The target is a DUF1059 domain-containing protein from Actinomycetota.

Target sequence: MKSMTCNQLGGACEQIFSGETFDELASQSQRHGKEMFGANDGPHMAAMGKMMELMNSGEMDSWMAARKAEFEAL

Starting minibinder: NEYQKFIIVKIQFIIQMEPDEDDIKNAIKFAEDILKEHPEEFSEEEKEIIKEVIEILKKVENGEMSLEEAIEYLKILLQKLKILFNQ

Computed backbone of the complex, before any changes:
Amino acid sequence: MKSMTCNQLGGACEQIFSGETFDELASQSQRHGKEMFGANDGPHMAAMGKMMELMNSGEMDSWMAARKAEFEAL
Amino acid sequence: NEYQKFIIVKIQFIIQMEPDEDDIKNAIKFAEDILKEHPEEFSEEEKEIIKEVIEILKKVENGEMSLEEAIEYLKILLQKLKILFNQ
């Protein structure tokens, strides 16, 4: 069981996600981020904007790989 | 200003992130609320563009326009807003 925060996974808060695999944490983080974005939470809207820029620049895969490496090292 | 950043993010999300019906309703409400509560933060030209965005999103919500067609209009409107906000 390993844990990472919303902020570590591209969000904007300190909520903790836990699981056995990185995909489990990523799924929890994505669900939380979408909920906060739909509620028009300013910090999470800003975080979504940054993530869309990573997608547009082609950097999302390397960003995600770095987050997965951090997970594996826990 | 923060309102300019947020309206850009909301429109970009619709263009890029495969929105569902709730996402479209939320974007309409956000844009309407910004124009109602913060009209002084935008020029008349900027407000007209935001109203056009709202109309397009309402057409998608009502089934009068496909999301794919709406995205093409939204890309144009978004670029206009980005230019105006950077002036």

Nothing here has been measured: every structure and every outcome is a computed prediction.

Q: The first trial is K10Y. In the binder's first helix, Lys10 lies against the target's Phe37 and Met45 and hydrogen-bonds to Asn40 and the Phe37 backbone. If this variant were built, would it beat the starting design, our running best?

A: Probably not; it is predicted to fall far short. No reliable binding pose emerges, perhaps because a rigid ring cannot reproduce the hydrogen bonds of lysine's flexible, amine-tipped chain.

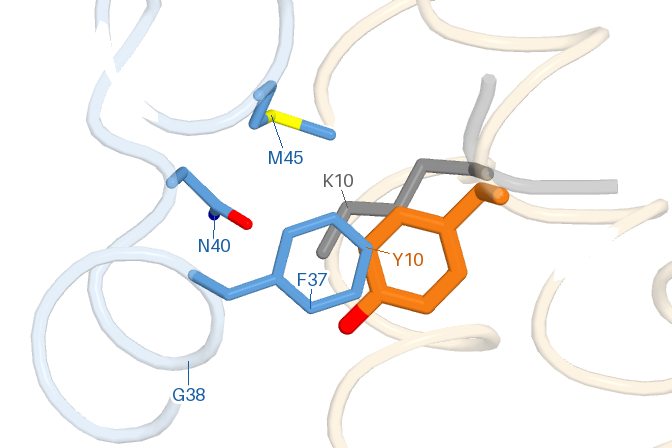
K10Y, with the old side chain in gray, the new one in orange, and target residues Phe37, Gly38, Asn40 and Met45 in blue. The close-ups each come from a single predicted structure, whose polar contacts are dashed; the description keeps to bonds found in a majority of the models.

Q: The binder's Gln12, also in the first helix, rests on the target's Met52. Does Q12F make this a better binder?

A: No, a far worse one by prediction. The variant cannot be placed on the target with confidence. Phenylalanine often suits a methionine neighbor, so the original contact does not explain the loss.

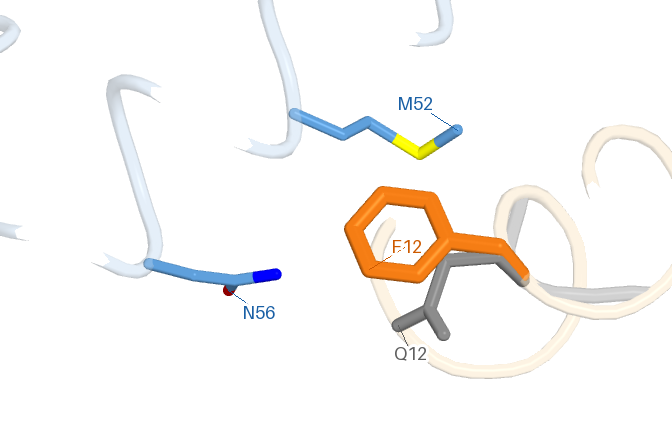
Q12F, laid onto the earlier design's pose, with target residues Met52 and Asn56.

Q: In the binder's second helix, Asn26 only grazes the target's Gly38. How would you rate N26D: helpful, harmful or neutral?

A: Neutral, as modelled. Asp26 sits more closely against Gly38, but a side chain of similar shape seems to add little. We keep Asn26.

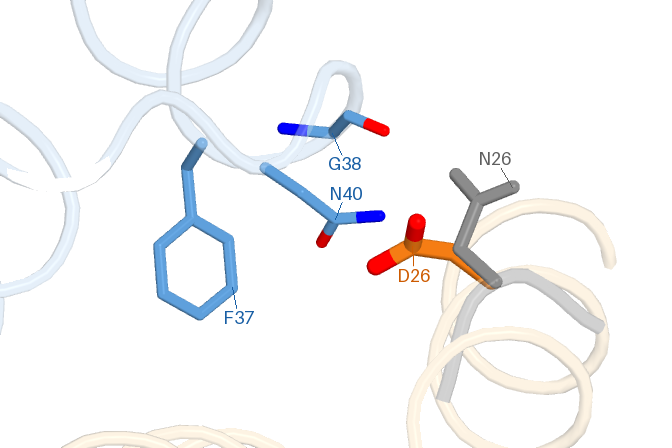
N26D, with target residues Phe37, Gly38 and Asn40.

Q: This trial pairs F13Y with F30A. The binder's Phe13, in the first helix, meets the target's Phe37, Met48 and Met52, while Phe30, in the second, meets Asn40 and Met45. Would the variant bind better or worse than the running best?

A: Worse, the prediction says. Tyr13 keeps the same partners, but Ala30 only brushes Asn40. The binder's Phe6 shifts from target Gly42 to Asn40, and its Val9 leaves target Gly49. Removing the ring at position 30 may cost useful packing, though this trial cannot separate the mutations.

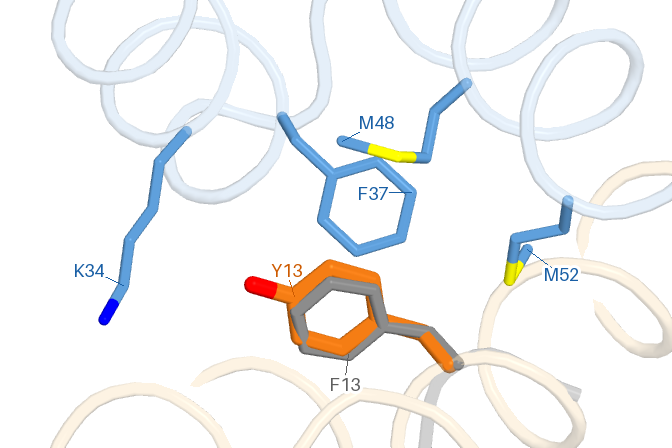
F13Y, with target residues Lys34, Phe37, Met48 and Met52.

Q: Suppose we need a binder at least as good as the running best. F13L replaces the binder ring that touches the target's Phe37, Met48 and Met52. Does it clear that bar?

A: No, it is predicted to miss by a wide margin, and its pose is uncertain. Leucine is hydrophobic too, which suggests that this patch needs the reach or flat face of a ring.

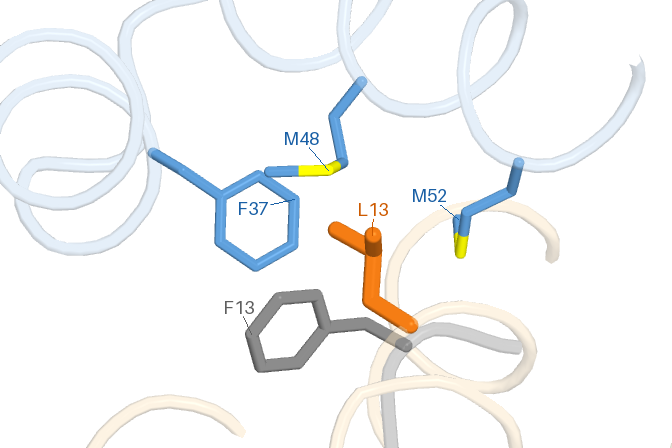
F13L, laid onto the earlier design's pose, with target residues Phe37, Met48 and Met52.

Q: Now take F6M with Q12A. In the binder's first helix, Phe6 covers the target's Gly42 and Met45, and Gln12 touches Met52. Would this variant outdo the running best?

A: Probably not; its computed binding is weaker. Met6 keeps Met45 but loses Gly42. Ala12 still reaches Met52, while the binder's Phe13 no longer does. Thinner packing could be responsible, but neither mutation can be singled out.

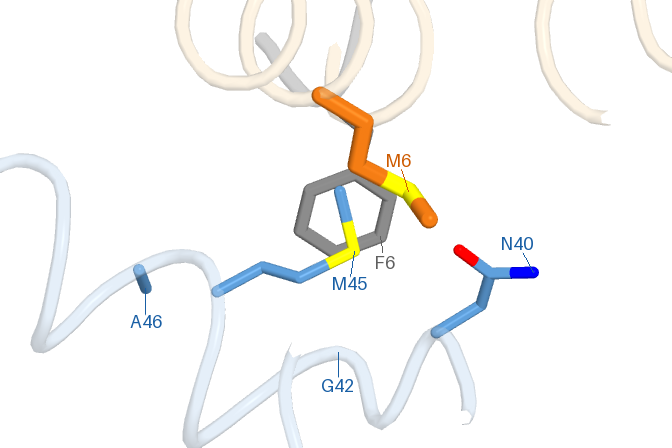
F6M, with target residues Asn40, Gly42, Met45 and Ala46.

Q: F13K puts a lysine where the binder's Phe13 contacts the target's Phe37, Met48 and Met52. Does that improve the binder?

A: No, it is predicted to worsen it. Lys13 retains only Phe37. The binder's Met17 picks up Met48, but its Lys10 and Phe30 both lose target Met45. A charged tip probably suits this greasy patch less well than a ring does.

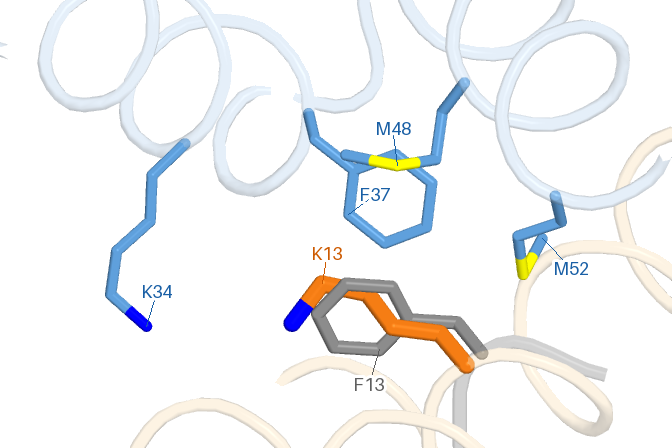
F13K, with target residues Lys34, Phe37, Met48 and Met52.

Q: Consider K10W with M17I. The binder's Lys10 engages the target's Phe37, Asn40 and Met45, and Met17, in the loop after the first helix, leans on Met52 and Met55. Does the pair help, hurt or make no difference?

A: It hurts badly in the prediction, leaving no trustworthy pose. Losing the lysine's hydrogen bonds would fit what we saw with K10Y, although the share due to M17I is unknown.

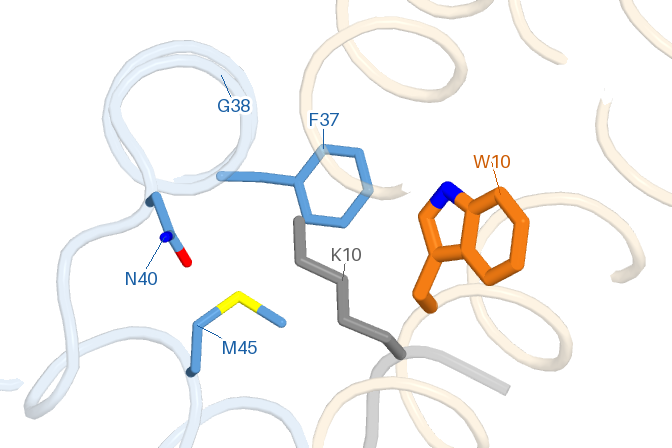
K10W, with target residues Phe37, Gly38, Asn40 and Met45.

Q: K10M puts another unbranched side chain in place of the binder's Lys10, beside the target's Phe37, Asn40 and Met45. Should we expect better or worse binding?

A: Far worse, as computed, with no dependable pose. Methionine resembles lysine's hydrocarbon stem but lacks its amine, so the charged, hydrogen-bonding tip appears to be what matters.

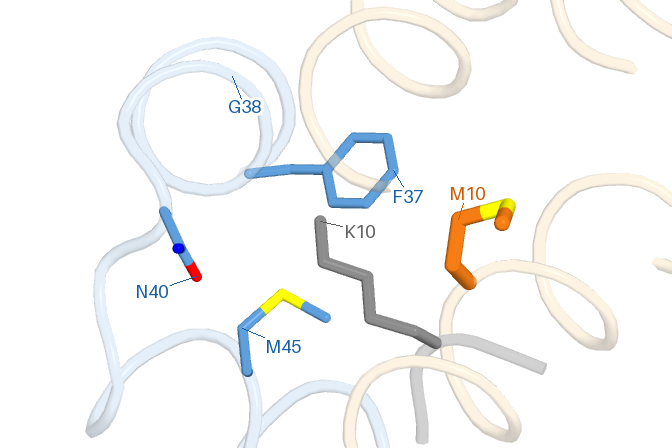
K10M, with target residues Phe37, Gly38, Asn40 and Met45.

Q: At the end of the binder's first helix, Gln16 touches the target's Met52 and hydrogen-bonds to Asn56. Is Q16W at least as good as the running best?

A: No, it is predicted to fall short. Trp16 lies against both Met52 and Asn56, but the hydrogen bond is gone. The added surface apparently does not repay the loss of that polar pairing.

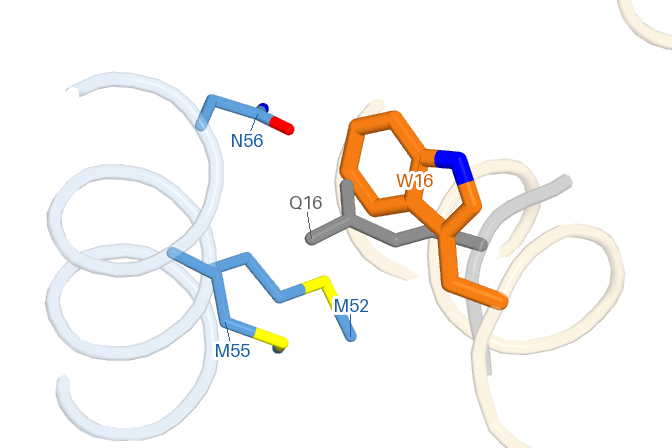
Q16W, with target residues Met52, Met55 and Asn56.

Q: K10F offers a phenyl ring to the target's Phe37, Asn40 and Met45, the partners of the binder's Lys10. If it were made, would it beat the running best?

A: Probably not; it is expected to trail far behind. No convincing pose is found. Phenylalanine's side chain cannot replace the lysine's hydrogen bonds, which is again the likely difficulty.

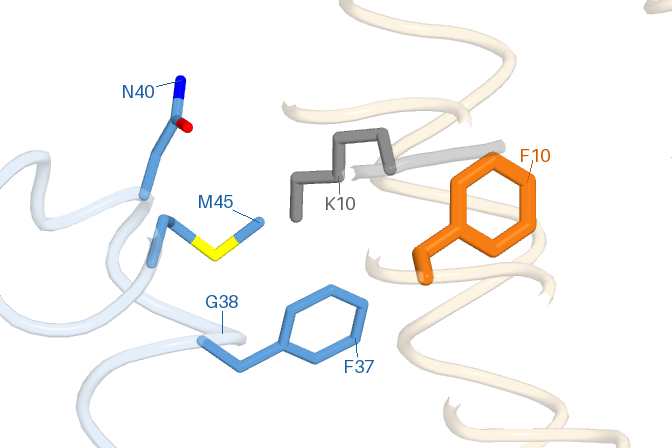
K10F, with target residues Phe37, Gly38, Asn40 and Met45.

Q: Return to the binder's Gln12, which lies on the target's Met52. Does Q12W give us a better binder?

A: No, the modelled binder is worse. Trp12 spreads over target Met48, Met52 and Met55, and the binder's Ile8 and Val9 gain Met52 and Met48, respectively. Yet its Lys10 loses target Met45, and its Phe13 and Gln16 lose Met52. The large ring seems to win contacts at its neighbors' expense.

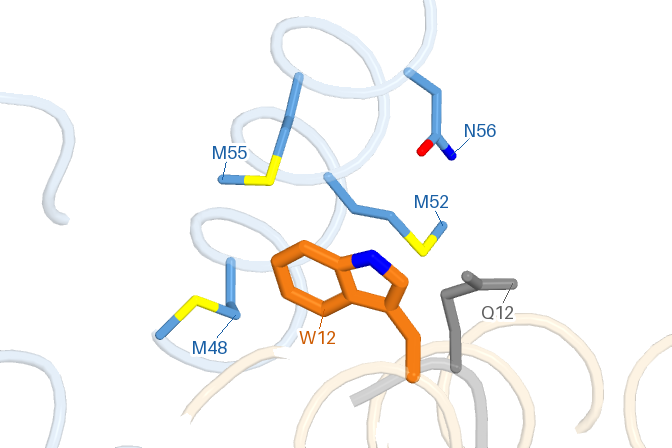
Q12W, with target residues Met48, Met52, Met55 and Asn56.

Q: This trial combines V9L and F13Y. In the binder's first helix, Val9 touches the target's Phe37 and Gly49, and Phe13 touches Phe37, Met48 and Met52. Is the pair helpful, harmful or neutral?

A: Helpful, by prediction, and both mutations enter the running best. Leu9 keeps Phe37 and trades Gly49 for target Met45, which the binder's Phe30 gives up. Tyr13 holds Phe37 and Met48 but not Met52. Leucine's longer reach may fill this hydrophobic surface better, but neither mutation has been tried alone, so the credit belongs to the pair.

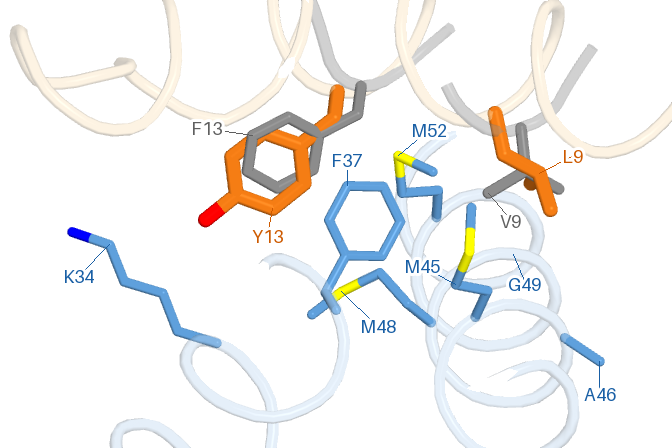
V9L and F13Y, with target residues Lys34, Phe37, Met45, Ala46, Met48, Gly49 and Met52.

Q: Asp23, in the binder's second helix, forms a salt bridge with the target's Lys34. Would D23E bind better or worse than the new running best?

A: Neither; the prediction is about the same. Glu23 hardly reaches Lys34, and the binder's Asp20 loses its own bridge to that lysine. These charge pairs may contribute little, as is common near solvent. Asp23 stays.

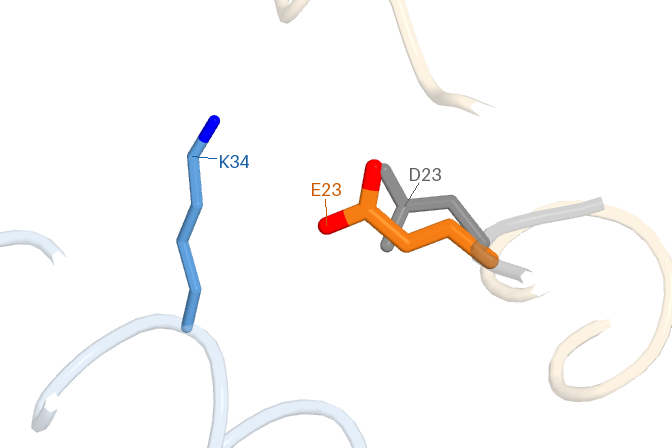
D23E, with target residue Lys34.

Q: In the running best, Lys10 still hydrogen-bonds to the target's Asn40 and Phe37 backbone and lies along Phe37 and Met45. Does K10I at least match that design?

A: No, its predicted binding is far poorer. Ile10 makes no consistent contact with the target. The binder's Leu9 loses Phe37, its Gln16 loses a hydrogen bond to the target's Met52 backbone, and its Phe6 moves from target Gly42 to Asn40. Binder Glu18 gains a backbone hydrogen bond to target Lys34, and binder Asp23 meets Phe37. The reshuffling suggests that Lys10 holds the helix in position.

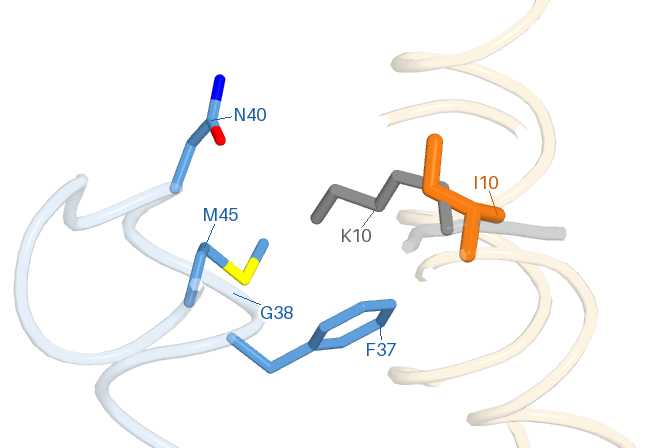
K10I, with target residues Phe37, Gly38, Asn40 and Met45.

Q: K10L sets a leucine where the binder's Lys10 meets the target's Phe37, Asn40 and Met45. Once built, would it surpass the running best?

A: Probably not; it is computed to be far worse, and no pose can be trusted. Branching farther from the backbone than isoleucine presumably does nothing to replace the missing amine.

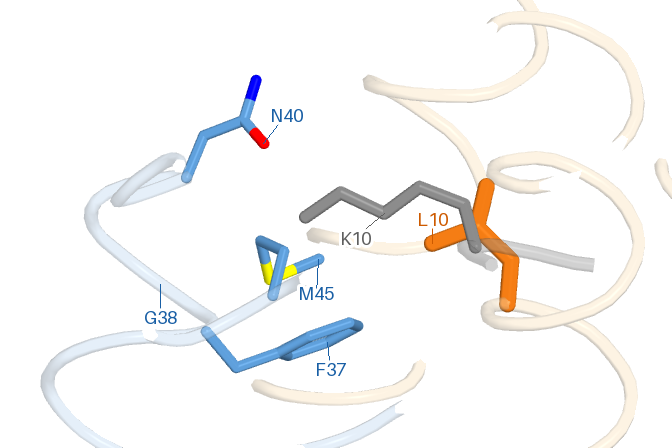
K10L, with target residues Phe37, Gly38, Asn40 and Met45.

Q: The binder's Phe6 sits against the target's Gly42 and Met45. Does F6H make for a better binder?

A: Yes, it is predicted to, and His6 joins the running best. It keeps Met45 and lets go of Gly42. Met6 did the same in a less successful variant, so these contacts do not explain the gain. A smaller, more polar ring may suit this spot.

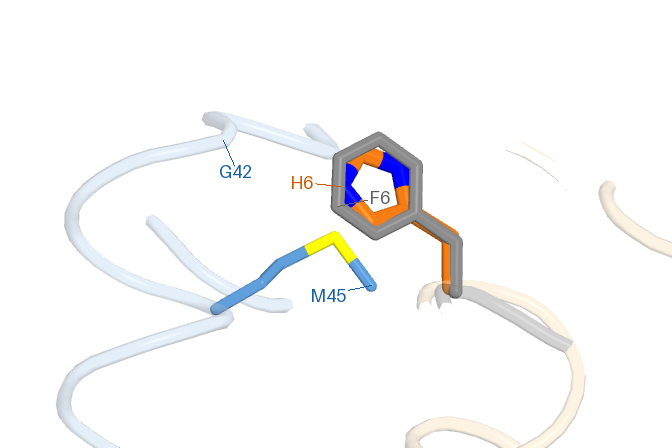
F6H, with target residues Gly42 and Met45.

Q: Lys5, in the binder's first helix, has no lasting contact with the target. What is your verdict on K5E: does it help, hurt or change nothing?

A: It helps in the prediction, and the mutation is kept. Glu5 makes no regular contact either, so the contacts offer no reason. One possibility is that a negative charge near the amino end of a helix stabilizes it; longer-range electrostatics is another.

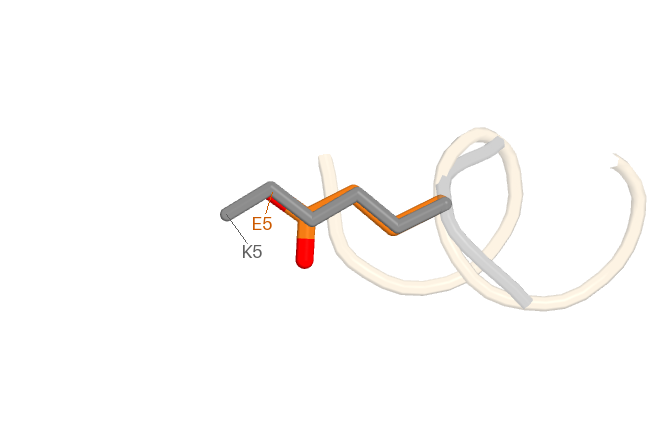
K5E, with no target residue close enough to be drawn.

The best design overall carries K5E, F6H, V9L and F13Y. It is predicted to bind far better than the starting design, and its interface is modelled with confidence.

Final sequence: NEYQEHIILKIQYIIQMEPDEDDIKNAIKFAEDILKEHPEEFSEEEKEIIKEVIEILKKVENGEMSLEEAIEYLKILLQKLKILFNQ

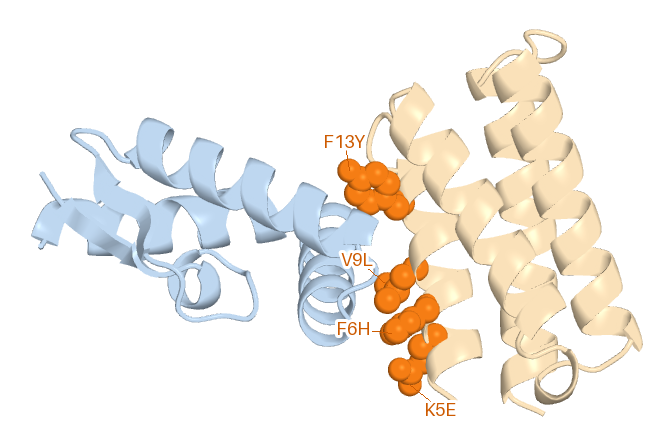
The whole final complex, with the target in pale blue, the binder in pale orange, and the side chains that differ from the start as orange spheres.

So what does this target want? The predictions favor a binder helix laid across the target's Phe37, Met45, Met48 and Met52, with lysine at binder position 10 hydrogen-bonding to target Asn40 and the Phe37 backbone. Around that lysine they favor Leu9 together with an aromatic Tyr13, histidine at position 6 against target Met45, and glutamate at position 5, outside the contact surface.

The favored binder also keeps Gln12 and Gln16 beside target Met52, with Gln16 hydrogen-bonding to that residue's backbone and to target Asn56. Its Met17 covers target Met52 and Met55 and its Phe30 meets target Asn40, though neither is tested alone. Binder Asn26, which ends up hydrogen-bonded to the target's Gly38 backbone, and Asp23, paired with target Lys34, each tolerate a close relative.

Above all, the predictions argue against trading the binder's Lys10 for an aromatic or aliphatic side chain. They also disfavor leucine or lysine at position 13, large rings at position 12 and tryptophan at position 16. Even against this methionine-rich surface, they favor keeping well-placed polar side chains over exchanging them for hydrophobic bulk.